The target is the cell division response regulator DivK from Alphaproteobacteria.

Target sequence: MRKIVLVEDNEINAKLIRDFLKFKGYDVIIVTSGLDAKEIVLKELPKLILMDIQLFGMSGIEAAKSIKEDPILKNIPIIAVSAFSKEKLEEKDLSEFFIDYVEKPIDFQSFGLKIEKFMV

Starting binder sequence: NEEEEEEEELILEELLKTMIAQLKRRREERGEEPNEEEDARIARRLVESHKEKYGSKMSFPKFIVALMEKFEALLAEDEERRRRRQ

Modelled complex:
């Protein structure tokens, strides 16, 4: 099963991304709260996590840190999704938690190629 | 059903917003003045044309992906035209 957990609190944007990924052959679980992210990831054991850094109630960075601290989950790759430019994200030095970054607004062609690299 | 159709319309509207934002970003990268009205017109025209041609003729996820591909082609064509005018 090619399972992805998508953590995104904008439900409509999440469904748009899910529809794209489902068309590409992935099984997508939407999580709308950073507070629920670790629990759902532990339950689903996805091959990849897509994490919006700027979540309502808890930052995606805090959620990613919590996941990486868990020895069962720490090896699951997490891609950050952010409105910040790639350059600004690199200034934050978030590589401890995120293996790659996707800048909003999402370029779906390049997004699909990034996802494919981690799902083969 | 009516709930699925409403959701599909909202998803399409979100894609429209994404397309407009990407046009705005490219305009900024070229050093041009903001022109939200033109960016919106371009995106809306593409969506409207796509709905007229393919509306209800394919599954909604396929419809969305085809629209994304068409938008990327539009951006590539526009970039080529700008190079030829230099």
């Amino acid at each position: 099963m090619r399972k992805i957990v998508l953590v995104e609190d904008n439900e409509i944007n999440a469904k748009l991304i899910r529809d794209f990924l489902k068309f590409k052959g992935y099984d997508v679980i939407i999580v709308t709260s950073g507070l629920d992210a670790k629990e759902i990831v532990l339950k689903e054991l996805p091959k990849l996590i897509l994490m919006d850094i700027q979540l309502f109630g808890m930052s995606g960075i805090e959620a990613a840190k919590s996941i990486k601290e868990d020895p069962i989950l720490k090896n699951i790759p997490i891609i950050a999704v952010s409105a910040f430019s790639k350059e600004k994200l690199e200034e934050k030095d978030l590589s401890e938690f995120f293996i790659d970054y996707v800048e909003k607004p999402i370029d779906f062609q390049s997004f699909g190629l990034k996802i494919e690299k981690f799902m083969v | 059903n009516e709930e699925e159709e409403e959701e599909e319309e909202l998803i399409l509207e979100e894609l429209l917003k994404t397309m407009i934002a990407q046009l705005k970003r490219r305009r900024e990268e070229r050093g041009e003045e903001p022109n939200e009205e033109e960016d919106a017109r371009i995106a809306r025209r593409l969506v409207e044309s796509h709905k007229e041609k393919y509306g209800s003729k394919m599954s909604f996820p396929k419809f969305i992906v085809a629209l994304m591909e068409k938008f990327e082609a539009l951006l590539a064509e526009d970039e080529e035209r700008r190079r030829r005018r230099q």

All structures here are computed, and every effect on binding is a prediction drawn from them rather than a measurement.

## Design 1

Against the starting binder, which is the first reference, p.Val65Ile loses on predicted affinity. Val65, in binder helix 3, rests against target Phe20 and Phe23. The variant cannot be placed reliably on the target, so there may be little room for an extra methylene beside these rings.

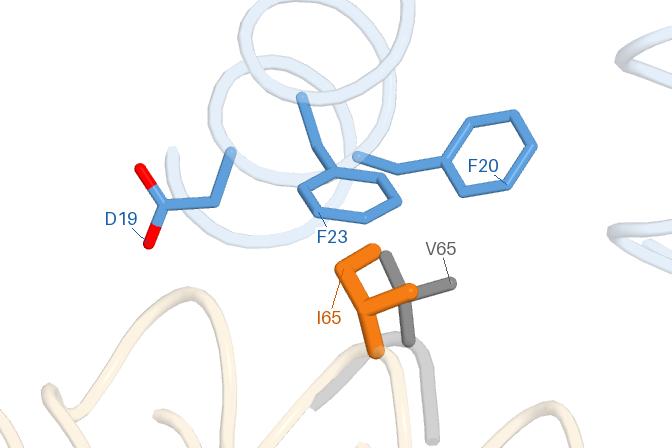
p.Val65Ile near target Asp19, Phe20 and Phe23, with the old side chain gray, the new one orange and target residues blue. Throughout, dashed lines are the polar contacts of just the one model drawn; the text counts only contacts that most of the models share.

## Design 2

With p.Glu14Arg/p.Arg25Val, the binder's modelled hold loosens. In helix 1, Glu14 lies against target Ile12, Asn13 and Leu16, while Arg25 touches target Pro105 and forms a salt bridge with Glu103. The variant has no dependable pose. Either the charge reversal or valine's inability to form that bridge could be responsible.

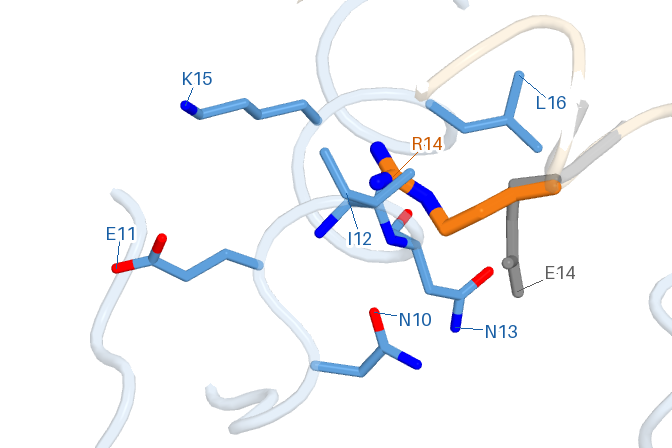
p.Glu14Arg, overlaid on the reference pose, near target Ile12, Asn13, Lys15 and Leu16.

## Design 3

Introducing p.Leu10Glu/p.Ala21His/p.Phe60Trp/p.Glu72Gln lowers predicted affinity. In the reference, Leu10 contacts target Ile12, Ala21 meets Pro105, Phe60 grazes Asp19 and Glu72 sits near the like-charged Asp107. Placing a charge beside Ile12 or a ring against Pro105 may be costly, but the variant's placement is uncertain and no substitution can be singled out.

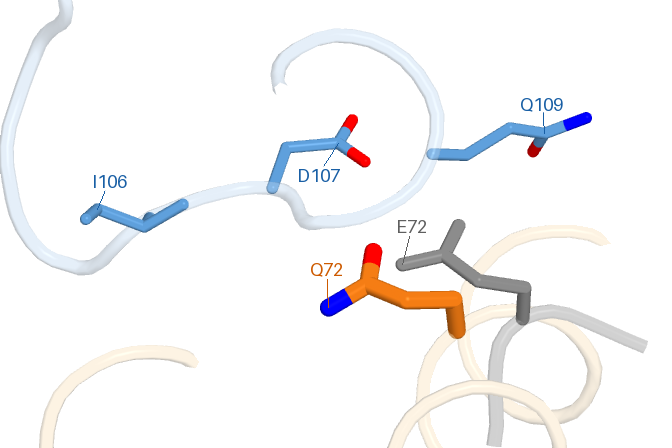
p.Glu72Gln near target Ile106, Asp107 and Gln109.

## Design 4

Against the reference, p.Ile64Leu wins on predicted affinity by a wide margin. Ile64, in helix 3, only brushes target Leu16, whereas leucine packs against it. Moving the branch one carbon farther from the backbone probably improves the hydrophobic fit without adding bulk. This design becomes the reference.

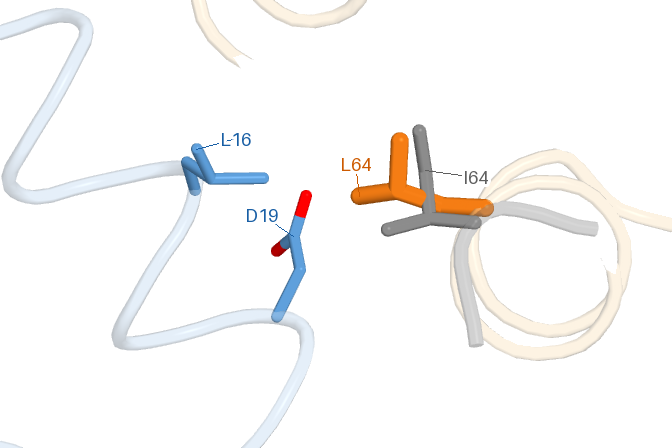
p.Ile64Leu near target Leu16 and Asp19.

## Design 5

With p.Met68Ile/p.Glu72Gln, the modelled hold tightens. Met68 reaches target Leu16, Phe20 and Phe108, while isoleucine keeps only Phe108. Gln72 preserves the contact with target Gln109 and removes a negative charge near Asp107. Reduced repulsion or a less flexible side chain at 68 could explain the gain. Both substitutions are carried forward.

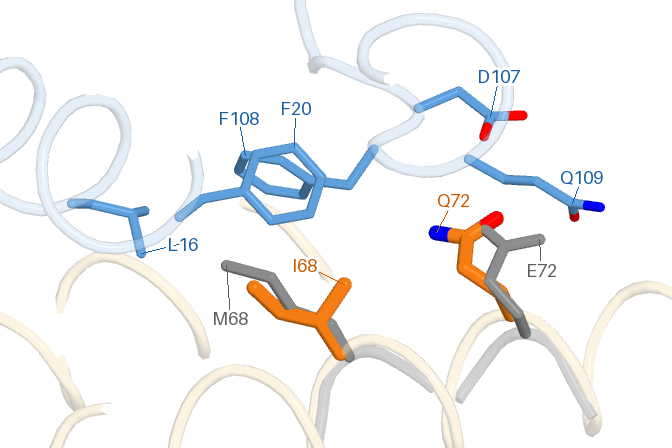
p.Met68Ile/p.Glu72Gln near target Leu16, Phe20, Asp107, Phe108 and Gln109.

## Design 6

Introducing p.Glu14Leu/p.Gln72Ile lowers predicted affinity. Leu14 keeps the glutamate's target neighbours, while Ile72 moves from target Gln109 to Phe108. Binder Leu15 and Thr18 also gain Phe108, and Ile68 gains Phe20, but Leu15 leaves target Leu16 and binder Gln22 leaves Pro105. The new hydrophobic contacts apparently fail to compensate for those displaced.

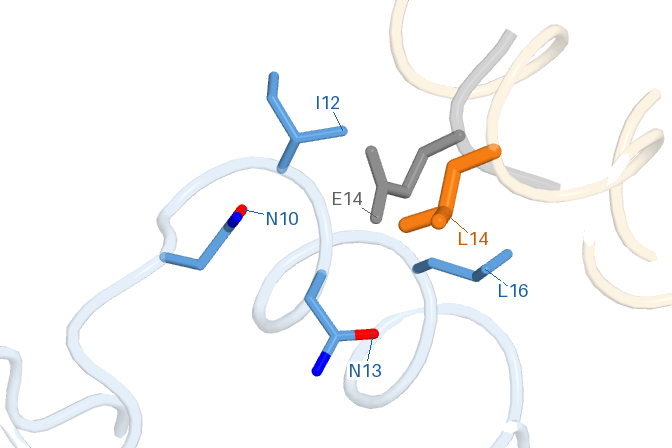
p.Glu14Leu near target Asn10, Ile12, Asn13 and Leu16.

## Design 7

Against the reference, p.Glu7Asp/p.Ile11Phe loses heavily on predicted affinity. Glu7, in helix 1, forms a salt bridge with target Lys15, and Ile11 lies against Lys15 and Leu16. No reliable pose emerges. Aspartate may be too short for the bridge, or phenylalanine too bulky for its site.

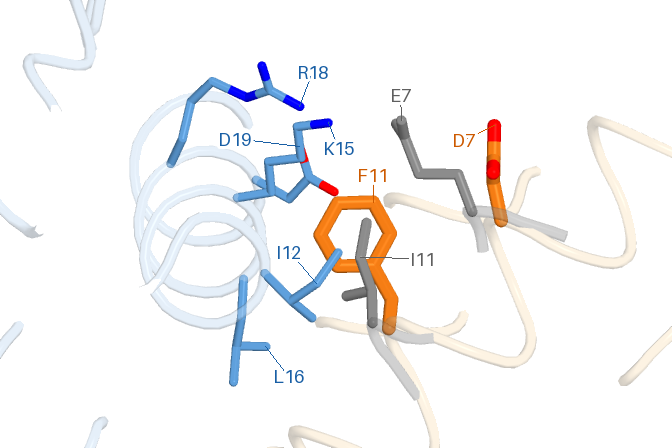
p.Glu7Asp/p.Ile11Phe, overlaid on the reference pose, near target Ile12, Lys15, Leu16, Arg18 and Asp19.

## Design 8

With p.Glu14Ala, the modelled hold is essentially unchanged. Alanine only skims target Ile12, Asn13 and Leu16, against which glutamate packs. Those contacts therefore seem to contribute little net benefit. The reference keeps Glu14.

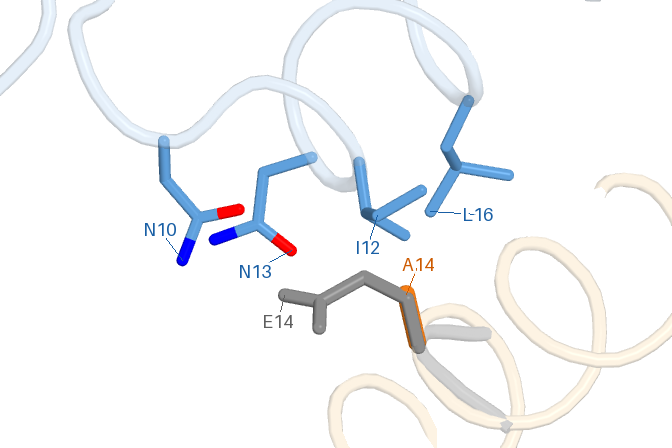
p.Glu14Ala near target Asn10, Ile12, Asn13 and Leu16.

## Design 9

Introducing p.Leu15Ile sharply lowers predicted affinity. Binder Leu15 contacts target Leu16, and its isomer leaves the complex without a trustworthy pose. As at position 64, branching close to the backbone may suit this surface poorly, and it is also less favorable in a helix.

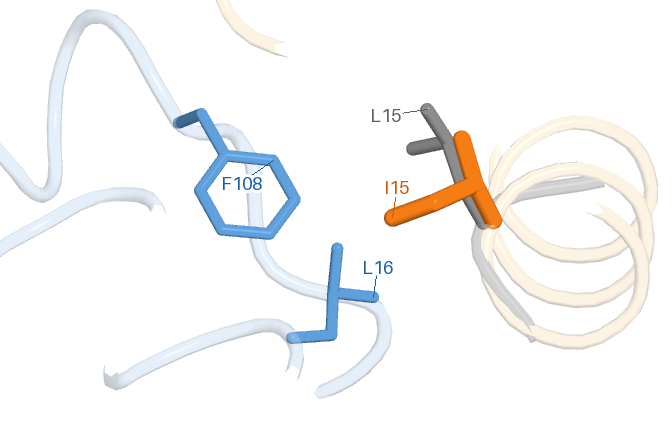
p.Leu15Ile, overlaid on the reference pose, near target Leu16 and Phe108.

## Design 10

Against the reference, p.Ile68Val loses on predicted affinity. Both residues contact target Phe108, so no partner is lost. Valine, one carbon smaller, presumably covers the ring less completely.

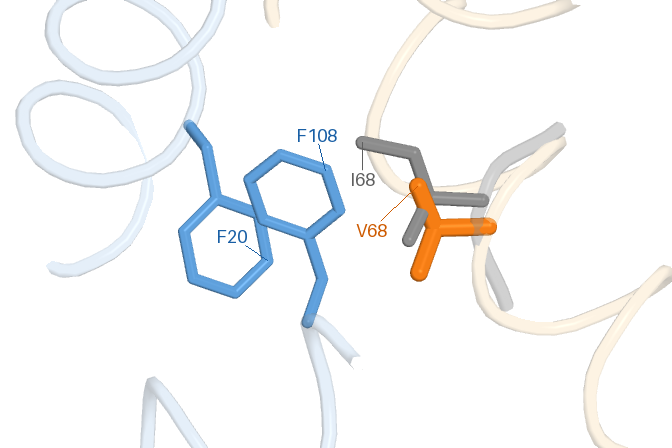
p.Ile68Val near target Phe20 and Phe108.

## Design 11

With p.Ala21Ser/p.Arg25Phe, the modelled hold loosens greatly. Ser21 still meets target Pro105, but Phe25 has no stable target partner, giving up arginine's contact with Pro105 and its salt bridge to Glu103. That loss is the more visible explanation, although the serine hydroxyl may also matter.

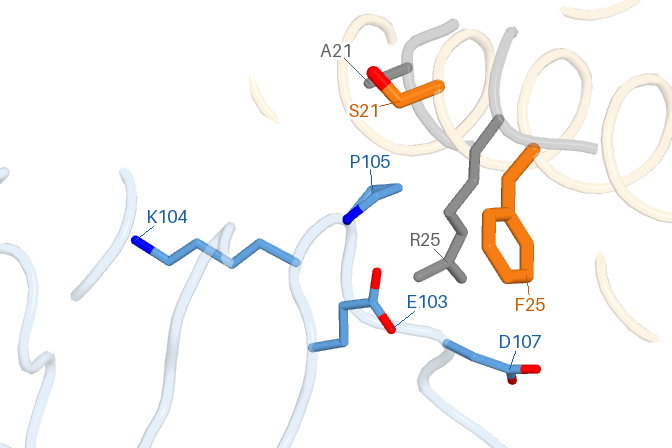
p.Ala21Ser/p.Arg25Phe near target Glu103, Lys104, Pro105 and Asp107.

## Design 12

Introducing p.Glu7Tyr/p.Leu64Trp greatly lowers predicted affinity. Tyrosine cannot reproduce the salt bridge to target Lys15, and tryptophan may crowd the space beside target Leu16 that leucine fills. The variant's placement is too uncertain to confirm either explanation.

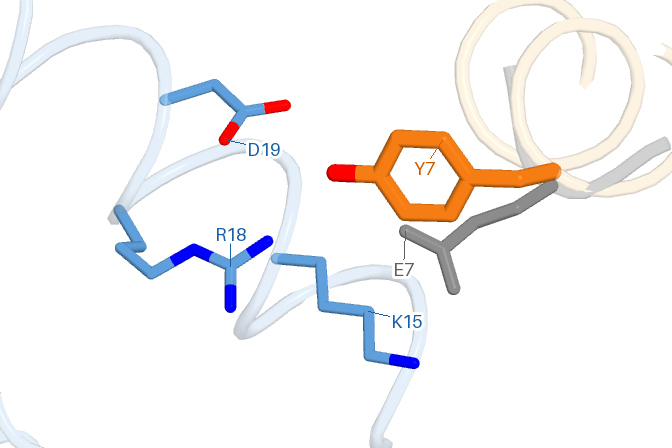
p.Glu7Tyr, overlaid on the reference pose, near target Lys15, Arg18 and Asp19.

## Design 13

Against the reference, p.Glu7Leu/p.Ile11Asn loses badly on predicted affinity. The binder adopts a different pose in which both positions leave target Lys15. Leu7 lies against target Pro105 and Asp107, while Asn11 touches Phe108 and hydrogen-bonds to the backbone of Ile106 and Phe108. The original charged and hydrophobic pair may help set the position of helix 1.

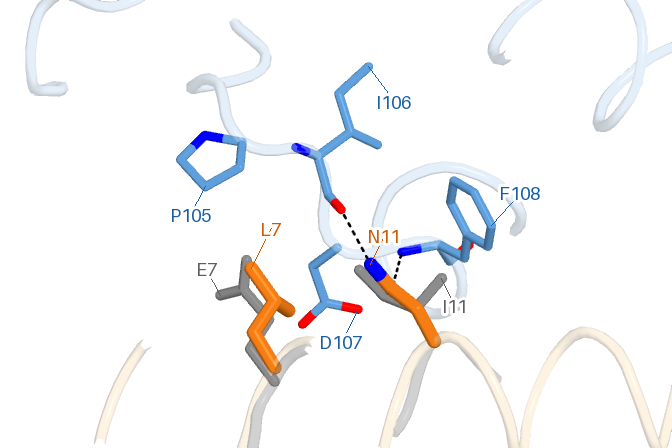
p.Glu7Leu/p.Ile11Asn, with the old binder overlaid on the new pose, near target Pro105, Ile106, Asp107 and Phe108.

## Design 14

With p.Glu14Lys, the modelled hold loosens markedly. The pose changes, taking position 14 from target Ile12, Asn13 and Leu16 to target Leu42 and Ile72, with a salt bridge to Asp70. Since alanine is tolerated, the likely problem is the added positive charge, perhaps because target Lys15 is nearby.

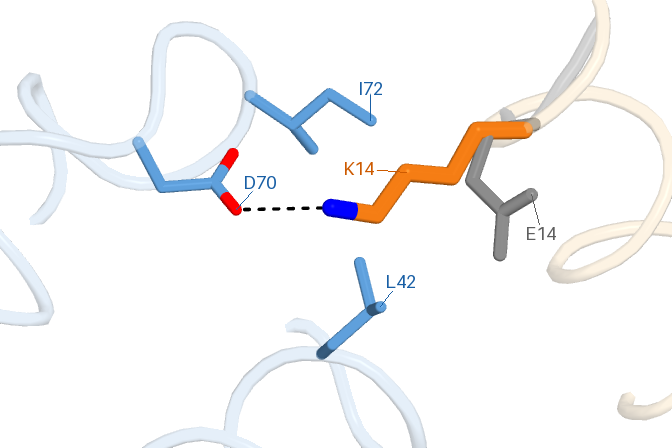
p.Glu14Lys, with the old binder overlaid on the new pose, near target Leu42, Asp70 and Ile72.

## Design 15

Introducing p.Thr18Asn greatly raises predicted affinity. Thr18, in helix 1, makes only glancing contact with target Leu16, Pro105, Ile106 and Phe108. Asparagine forms a hydrogen bond to the backbone of Ile106. Its amide apparently has the reach and geometry to satisfy a polar group in this loop. This design becomes the reference.

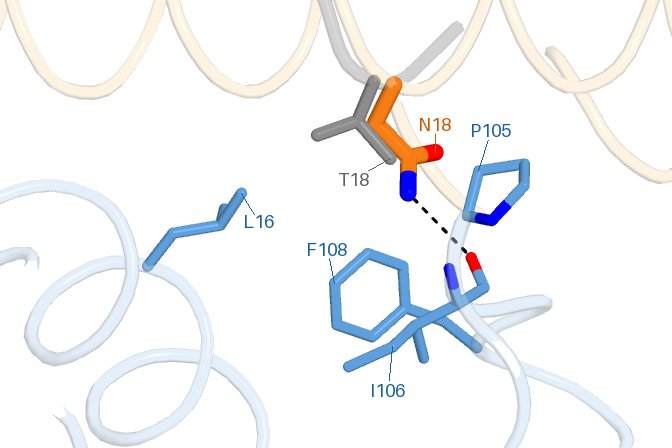
p.Thr18Asn near target Leu16, Pro105, Ile106 and Phe108.

## Design 16

Against the reference, p.Glu7Tyr/p.Ile11Leu/p.Leu15Met/p.Asn18Trp loses heavily on predicted affinity. The substitutions remove the charge that pairs with target Lys15, reshape two side chains facing Leu16 and replace the amide that bonds to Ile106. With no credible pose, their separate effects remain unresolved.

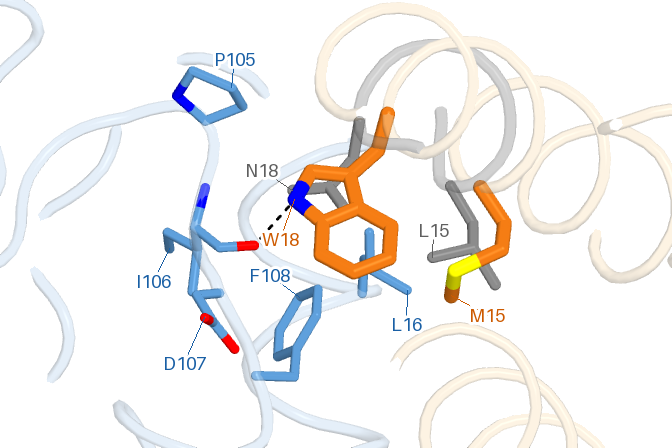
p.Leu15Met/p.Asn18Trp near target Leu16, Pro105, Ile106, Asp107 and Phe108.

## Design 17

With p.Glu7Lys/p.Glu14Arg/p.Asn18Met/p.Phe60Tyr, the modelled hold loosens considerably. Lys7 faces target Lys15 with a like charge in place of a salt bridge, and Arg14 keeps Ile12 and Asn13 but loses Leu16. Met18 trades the backbone hydrogen bond for packing against Leu16, Ile106 and Phe108. Tyr60, like phenylalanine, only grazes Asp19. Repulsion and the missing hydrogen bond are plausible causes, though neither is isolated.

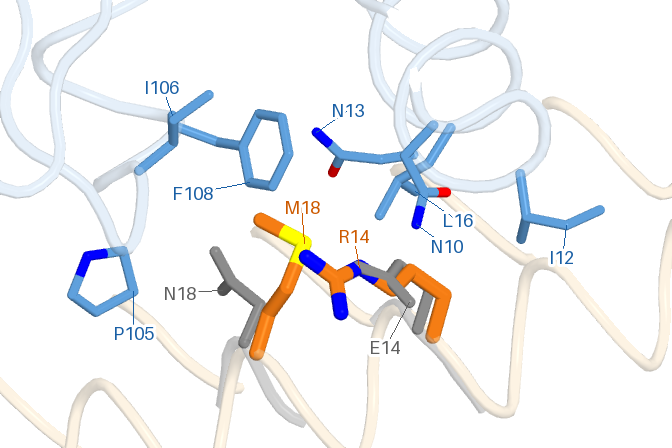
p.Glu14Arg/p.Asn18Met near target Asn10, Ile12, Asn13, Leu16, Pro105, Ile106 and Phe108.

## Design 18

Introducing p.Gln22Asn/p.Glu28Ala/p.Pro61Leu/p.Lys62Glu raises predicted affinity. Binder Asn22 retains glutamine's contact with target Pro105 and its hydrogen bond to the Ile106 backbone, but loses Asp107. Position 28 has no lasting target contact in either form. Pro61 only brushes target Phe23, whereas Leu61 packs against Asp19, Lys22 and Phe23. Glu62 touches Phe23 less closely than lysine does.

Elsewhere, binder Asn18 gains contact with Phe108, and Arg25 stops packing against Glu103 but hydrogen-bonds to the Pro105 backbone. The broader reach of Leu61 and the adjusted loop contacts may both contribute. All four substitutions are retained.

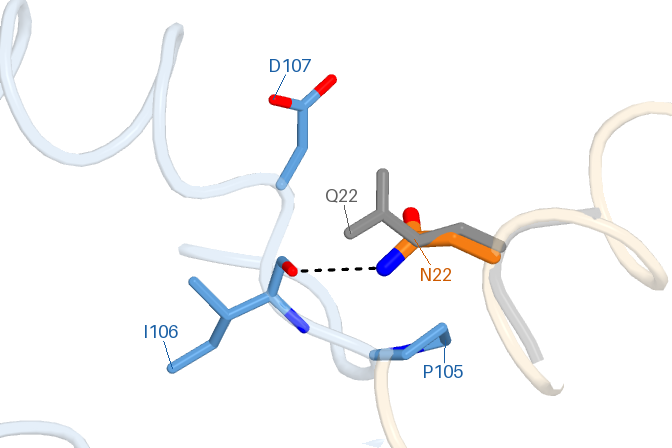
p.Gln22Asn near target Pro105, Ile106 and Asp107.

## Final design and target preferences

Design 18 is the best overall, with a confidently modelled interface and far higher predicted affinity than the starting binder. It carries p.Thr18Asn/p.Gln22Asn/p.Glu28Ala/p.Pro61Leu/p.Lys62Glu/p.Ile64Leu/p.Met68Ile/p.Glu72Gln.

Final binder sequence: NEEEEEEEELILEELLKNMIANLKRRRAERGEEPNEEEDARIARRLVESHKEKYGSKMSFLEFLVALIEKFQALLAEDEERRRRRQ

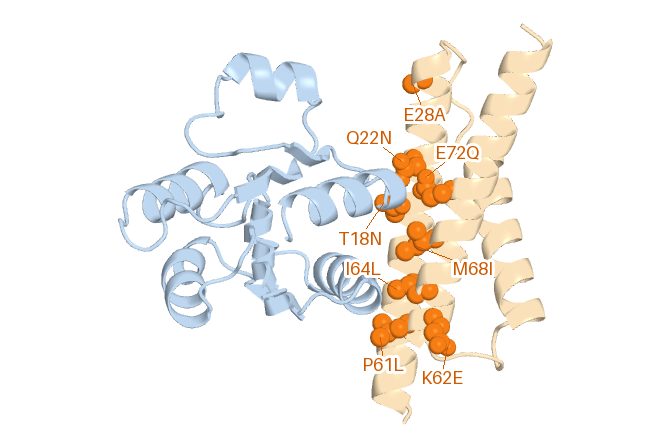
The final complex, with the target pale blue, the binder pale orange and side chains that differ from the start as orange spheres.

The predictions favor closely fitted aliphatic side chains over target Leu16, Phe20, Phe23 and Phe108. The clearest preferences are for binder leucine at 15 and 64, valine at 65 and isoleucine at 68, where differences of one carbon or one branch point matter. Ile11 and Leu61 extend this surface, though neither is tested alone.

Along the target loop from Pro105 to Asp107, the predictions favor hydrogen bonds to the backbone. Binder Asn18 has the strongest support, with Asn22 and Arg25 also bonding and Ala21 resting against Pro105. Around the edge, the final model pairs binder Glu7 with target Lys15, Arg26 with Asp107 and Glu69 with Lys24, and places neutral Gln72 against Gln109.

The predictions disfavor a positive charge at binder position 14, where glutamate or alanine suffices. Every design that replaces Glu7 or Arg25, or introduces a large aromatic residue at 11, 18 or 64, also fares worse, although always alongside other substitutions. Overall, the models favor exact fit and matched polar groups over added hydrophobic bulk.